# Substitutions in a minibinder against an Actinomadura DUF1508 protein

The binder covered a largely basic surface of a DUF1508 domain-containing protein from Actinomadura, made up mostly of loops rich in arginine and histidine and bordered by strands and helices.

Target sequence: MRFQIYRSSDAAFYWRMLSRNHRIVAIAAEGFASTEEVAEAAGAVRAHAATAVIDLTSVQGGEWTWTMRLDGRRVAVSAHAYGRRLEAQAAAQRFRTGARDAEVVDKVIQIGHGGGSLAAERSHAAGVRRDWTGRDWTREGTA

Starting sequence of the 90-residue minibinder: MYDLEEVLLRQGRYDRASIRAAFEAAIKGPNLSDPEDQRDVAEGAENTLEDLVFELRERGESPERIERIRREFMRVLRERVRELERAAAQ

In the starting design, most contacts came from the binder's third helix, which lay against the target loop running from S19 to I24. All structures and binding changes described here were computed, not observed in experiments. Each variant was built on the running best and compared with it, and all substitutions were in the binder.

## E5H, T48S and D51E

Together, E5H, T48S and D51E were predicted to improve binding. In helix 3, E51 kept the aspartate's salt bridge to target R16 and hydrogen bond to target H22, and its longer side chain also packed against H22. In helix 1, H5 rested on the same histidine, whereas E5 had made no lasting contact. S48, like the threonine, only grazed it. As the pose shifted, binder D3 engaged target R2 and H22. Fuller enclosure of H22 may explain the gain, and this variant became the running best.

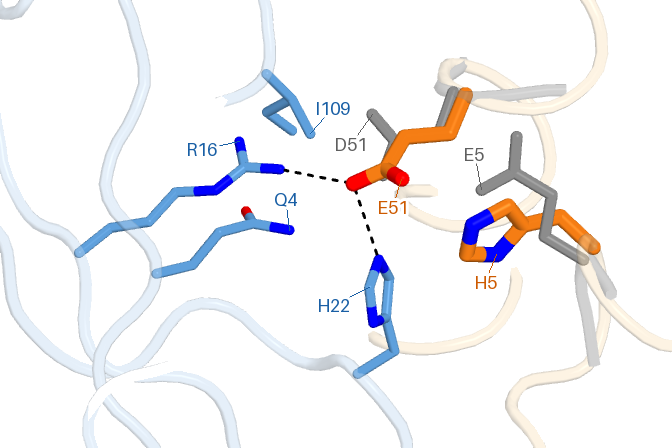
D51E and E5H near target R16 and H22, with the old binder laid onto the new pose; old side chains are gray, new ones orange and target residues blue. In every panel, a dashed line is a polar contact in that particular model; the text follows the consensus of the predictions, so the two can differ.

## D40E and E43D

Exchanging two helix 3 acids through D40E and E43D gave a large predicted loss. E40 gained a salt bridge to target R23 but gave up the hydrogen bond to target N21. The shorter D43 still paired with R23 but no longer bonded to target H80, and binder K28 lost its backbone bond to N21. Charge was conserved, so side-chain length probably mattered.

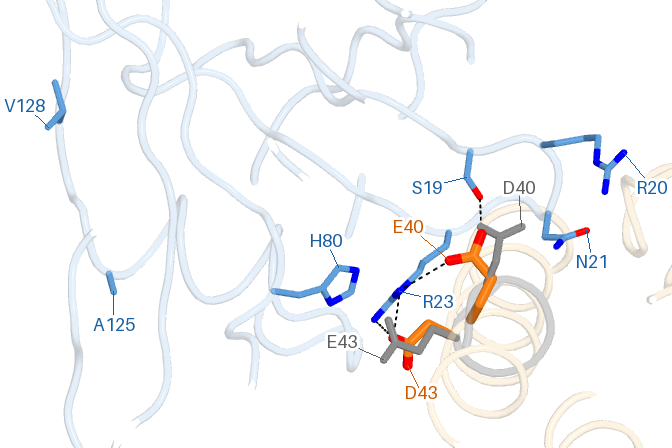
D40E and E43D beside target S19, N21, R23 and H80.

## D3E, N47D and E51Y

The variant with D3E, N47D and E51Y was far inferior by the score. E3 kept the salt bridge to target R2 but left target H22. D47 hydrogen-bonded to the backbone of target I24 in place of H22. Y51 traded the salt bridge with target R16 for a hydrogen bond and packed on I24. All three positions thus released H22, as did binder H5, a plausible cause of the loss.

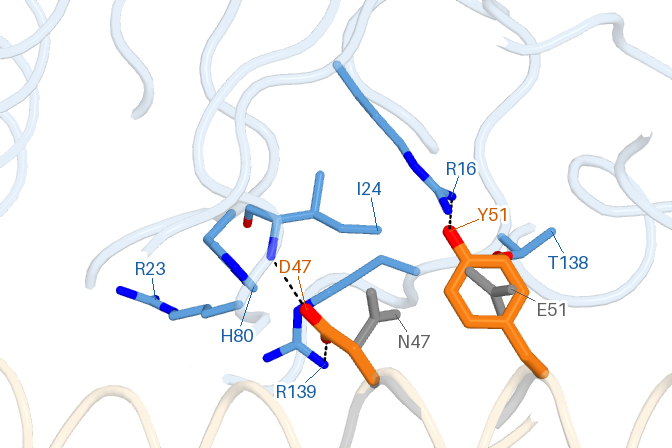
E51Y and N47D near target R16, I24 and H80, with the old binder laid onto the new pose.

## E36D, R39H and V41R

In helix 3, E36D, R39H and V41R were predicted to impair binding severely, and the complex could not be placed reliably. E36 had formed salt bridges with target R23 and R94, R39 had lain against R23, and V41 had skimmed target N21. A shorter acid might have fallen short of the arginines, and R41 added positive charge near a basic surface.

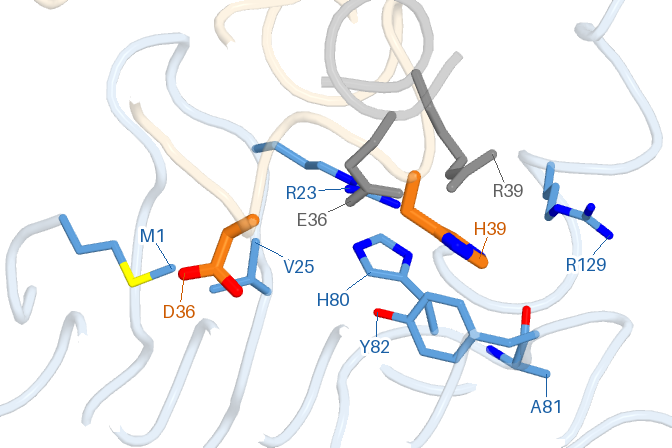
E36D and R39H near target R23 and Y82, with the variant laid onto the earlier design's pose.

## D40E, E51Y and E85R

A large predicted loss followed D40E, E51Y and E85R, with no dependable pose. D40 had hydrogen-bonded to target S19 and N21, and E51 had paired with target R16, a charge interaction that tyrosine cannot supply. E85, in helix 4, had only brushed target W132 and W137, making the other two changes the likelier causes.

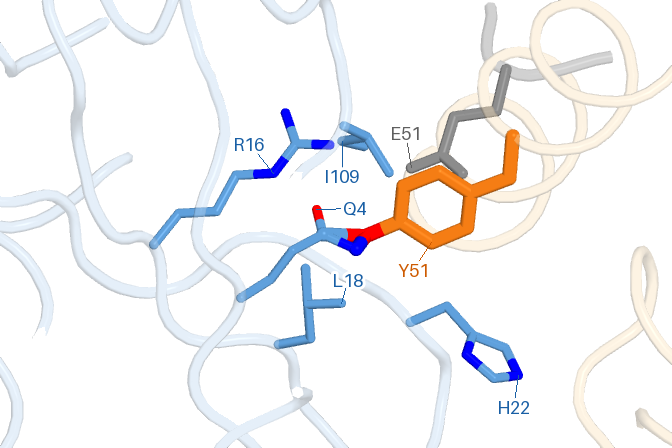
E51Y near target R16 and H22.

## K28R, E43D and G44S

Combining K28R, E43D and G44S was predicted to impair binding greatly and left the pose uncertain. Loop residue K28 had contacted target R20 and N21. Shortening E43 again put its bond to target H80 at risk, while serine added a side chain where G44 had sat close to target N21, H22 and R23. Their effects could not be separated.

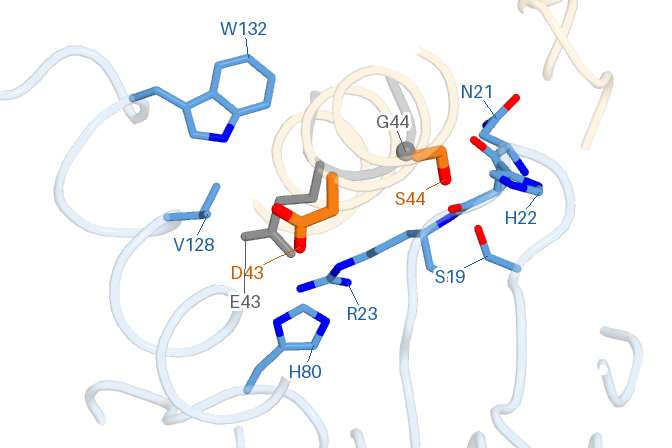
E43D and G44S near target N21, H22, R23 and H80, with the variant laid onto the earlier design's pose.

## E36Q and E85F

With E36Q and E85F, the design was far inferior by the score and had no trustworthy placement. Glutamine matches glutamate in length but lacks the charge behind E36's salt bridges to target R23 and R94. Since E85 had been peripheral, neutralizing position 36 was the more likely cause, though an effect of the phenylalanine was not excluded.

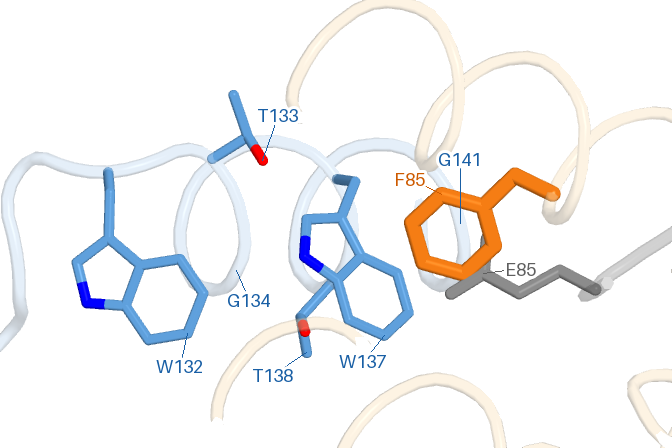
E85F near target W132 and W137.

## K28R, E51Y and F54E

K28R, E51Y and F54E produced a large predicted loss, and no pose was convincing. Besides altering the loop beside target R20, they removed the acid facing target R16 and put a charge where F54 had packed against target G112. Every variant containing Y51 had fared badly, consistent with a need for that acid.

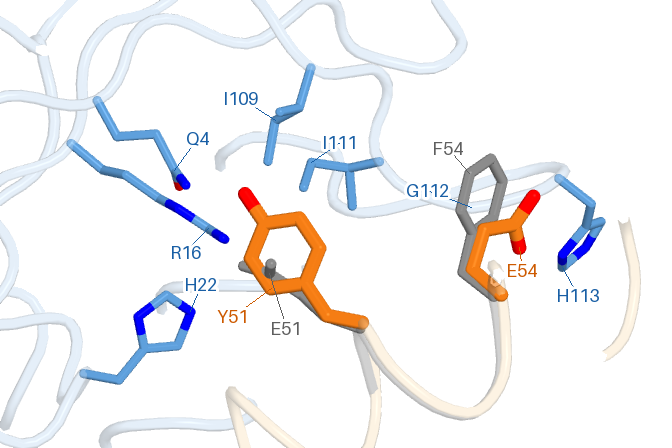
E51Y and F54E near target R16, H22 and G112, with the variant laid onto the earlier design's pose.

## A26I, G29A and N47D

A predicted gain came with A26I, G29A and N47D. D47 gave up the asparagine's bond to the backbone of target H22, but still packed on H22 and I24 and formed hydrogen bonds to the I24 backbone and target H80. I26, in helix 2, remained marginal to target N21, and loop residue A29 made no persistent contact. In the shifted pose, binder I27 packed on N21, and binder R39 reached target Y82 and formed a salt bridge with target E87.

N47D had earlier been part of a loss, so its value may have depended on retaining binder D3 and E51. All three substitutions were carried into the new running best.

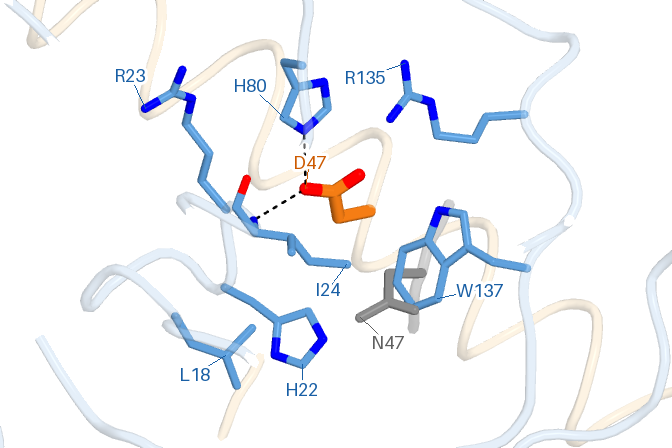
N47D beside target H22, I24 and H80.

## Q11T and N31D

Q11T and N31D left predicted binding essentially unchanged. Neither position 11, in helix 1, nor position 31, in a loop, had lasting contact with the target before or after. The pose shifted, but the running best was retained.

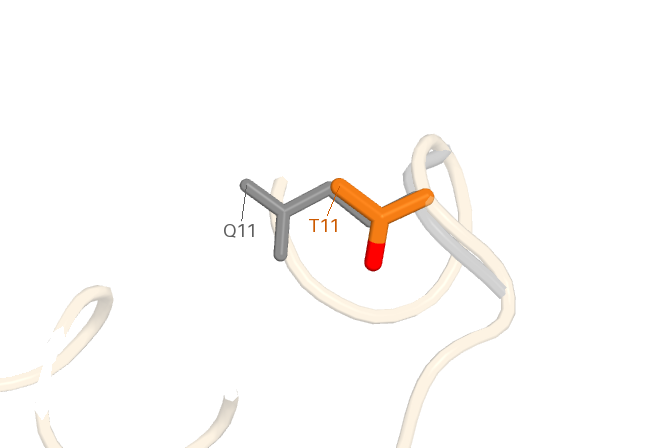
Q11T, with the old binder laid onto the new pose and no target residue close enough to be drawn.

## E50R and E51Q

The pair E50R and E51Q was predicted to impair binding sharply, and no reliable pose emerged. E50 had made no stable contact, but E51 had engaged target R16 and H22. Reversing one charge and neutralizing its neighbor probably made this part of helix 3 a poor match for the basic surface.

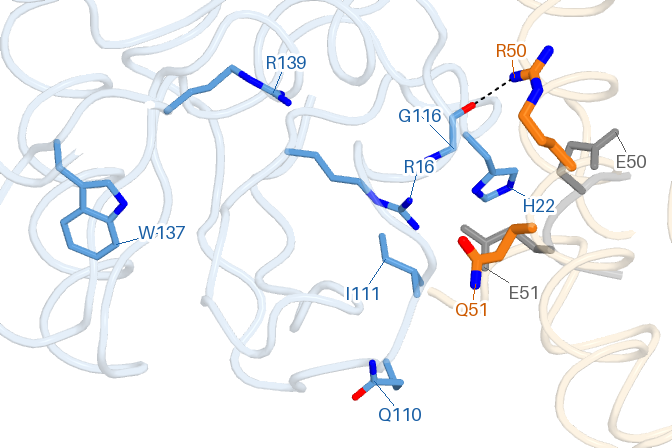
E51Q and E50R near target R16, H22 and R139.

## P30V, E43P and E50Y

P30V, E43P and E50Y yielded a far inferior design by the score. Y50 made new contacts with target G116 and E121, and loop residue V30 grazed target N21. However, P43 lost the salt bridge to target R23 and the packing on target H80, and proline may also have distorted helix 3. Binder I27 and K28 left the target loop as the pose moved.

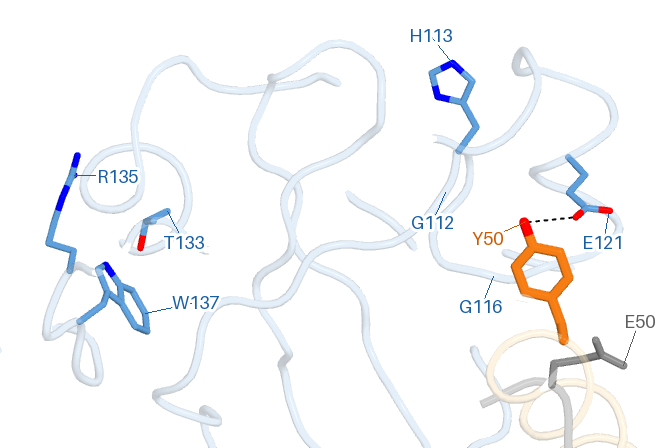
E50Y near target G116 and E121.

## H5V, S48Q and E50W

Introducing H5V, S48Q and E50W led to a large predicted loss. Q48 packed on target H22 and bonded to its backbone, and W50 packed on target W132. Meanwhile, V5 lost the histidine's contact with H22, and binder D3 lost its salt bridge to target R2 and hydrogen bond to H22. The new contacts apparently did not compensate for those lost near the binder's N-terminus.

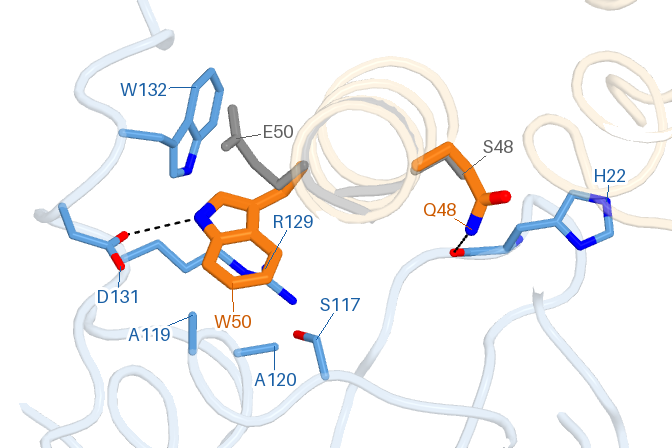
E50W and S48Q near target W132 and H22, with the old binder laid onto the new pose.

## E43F, E46M and D47E

E43F, E46M and D47E were predicted to impair binding substantially, leaving the placement unresolved. The hydrophobic replacements removed the acids that had paired with target R23 (binder E43) and target R130 (binder E46). Lengthening D47 may also have disturbed its hydrogen bonds to target I24 and H80.

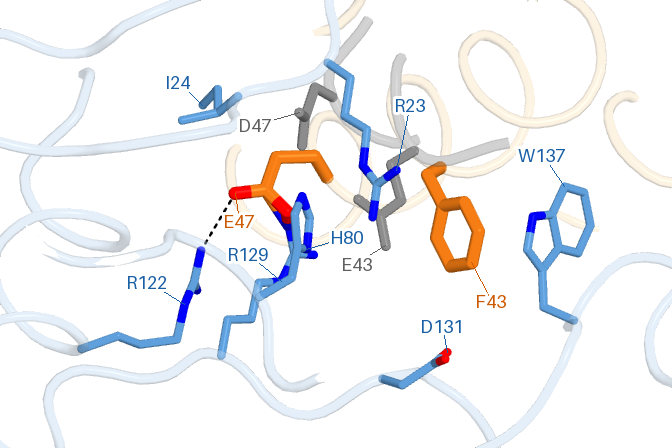
D47E and E43F near target R23, I24 and H80.

## I27V, E43A and E50D

The score placed the variant with I27V, E43A and E50D far below the running best. A43 still touched target R23 but lost the salt bridge and the contact with target H80. The smaller V27 only skimmed target N21, and D50, like E50, stayed free of the target. Binder H5 and R39 also lost contacts. Unlike proline, alanine suits a helix, so the shared loss of glutamate appeared to be a better general explanation than helix distortion.

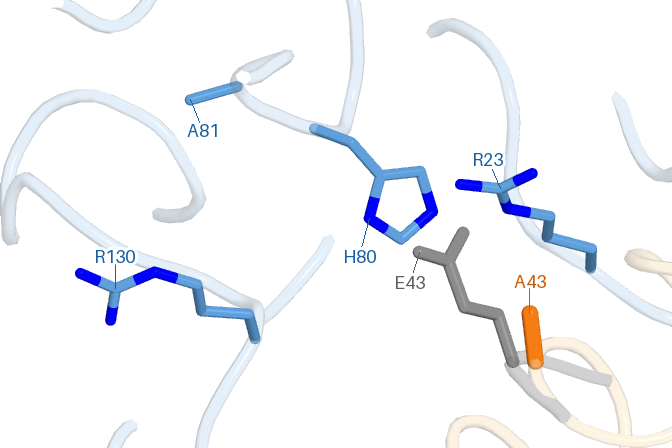
E43A beside target R23 and H80.

## R39L, E46Q and E55P

R39L, E46Q and E55P gave a large predicted loss without a credible pose. The first two removed the charges that had paired with target E87 and R130, respectively. E55 had made no consistent contact, but proline there could have disrupted helix 3.

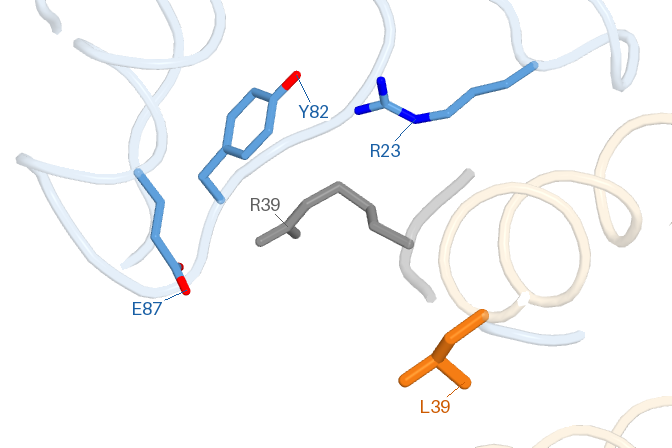
R39L near target R23, Y82 and E87, with the variant laid onto the earlier design's pose.

## Q11T and K28R

The variant carrying Q11T and K28R was superior by the score and became the running best. T11 remained away from the target. R28 kept the backbone hydrogen bond to target N21 but lost the lysine's packing on target R20, and binder R39 moved near the like-charged target R94. These contacts did not explain the gain. Q11T had made no difference alongside N31D, which pointed tentatively to K28R and suggested that its partners had caused its earlier losses.

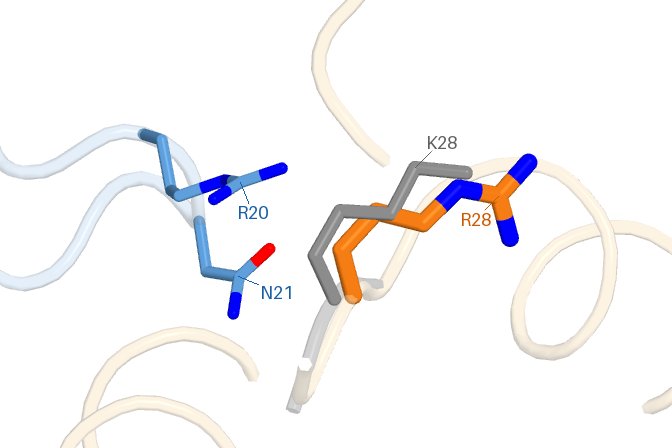
K28R beside target R20 and N21.

## What the predictions favored

That variant was the best overall. It carried E5H, Q11T, A26I, K28R, G29A, N47D, T48S and D51E, had a confidently modelled interface, and was predicted to bind far better than the starting design.

Final sequence: MYDLHEVLLRTGRYDRASIRAAFEAIIRAPNLSDPEDQRDVAEGAEDSLEELVFELRERGESPERIERIRREFMRVLRERVRELERAAAQ

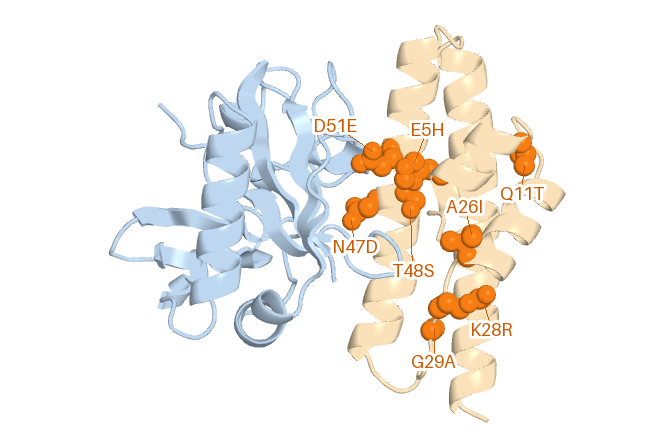
The final complex, with the target pale blue, the binder pale orange and side chains that differ from the start shown as orange spheres.

Because substitutions were always combined, preferences at single positions remained inferences. The predictions favored acids of particular lengths along binder helix 3: glutamate at 36 for target R23 and R94, at 43 for R23 and H80, at 46 for W132 and a nearby arginine (R135 in the final pose), and at 51 for R16. Shorter aspartates suited position 40, facing target S19 and N21, and position 47, facing target I24 and H80. Binder R39 complemented target E87, and F54 supplied packing at target H113.

They also favored enclosing target H22 with binder D3, H5, D47 and E51, and meeting target N21 with the I27 side chain and the R28 backbone. The changes to avoid were neutralizing the interface acids, shortening E36 or E43, lengthening D40, placing proline in helix 3, and adding aromatic contacts at position 50 at the expense of the established polar ones.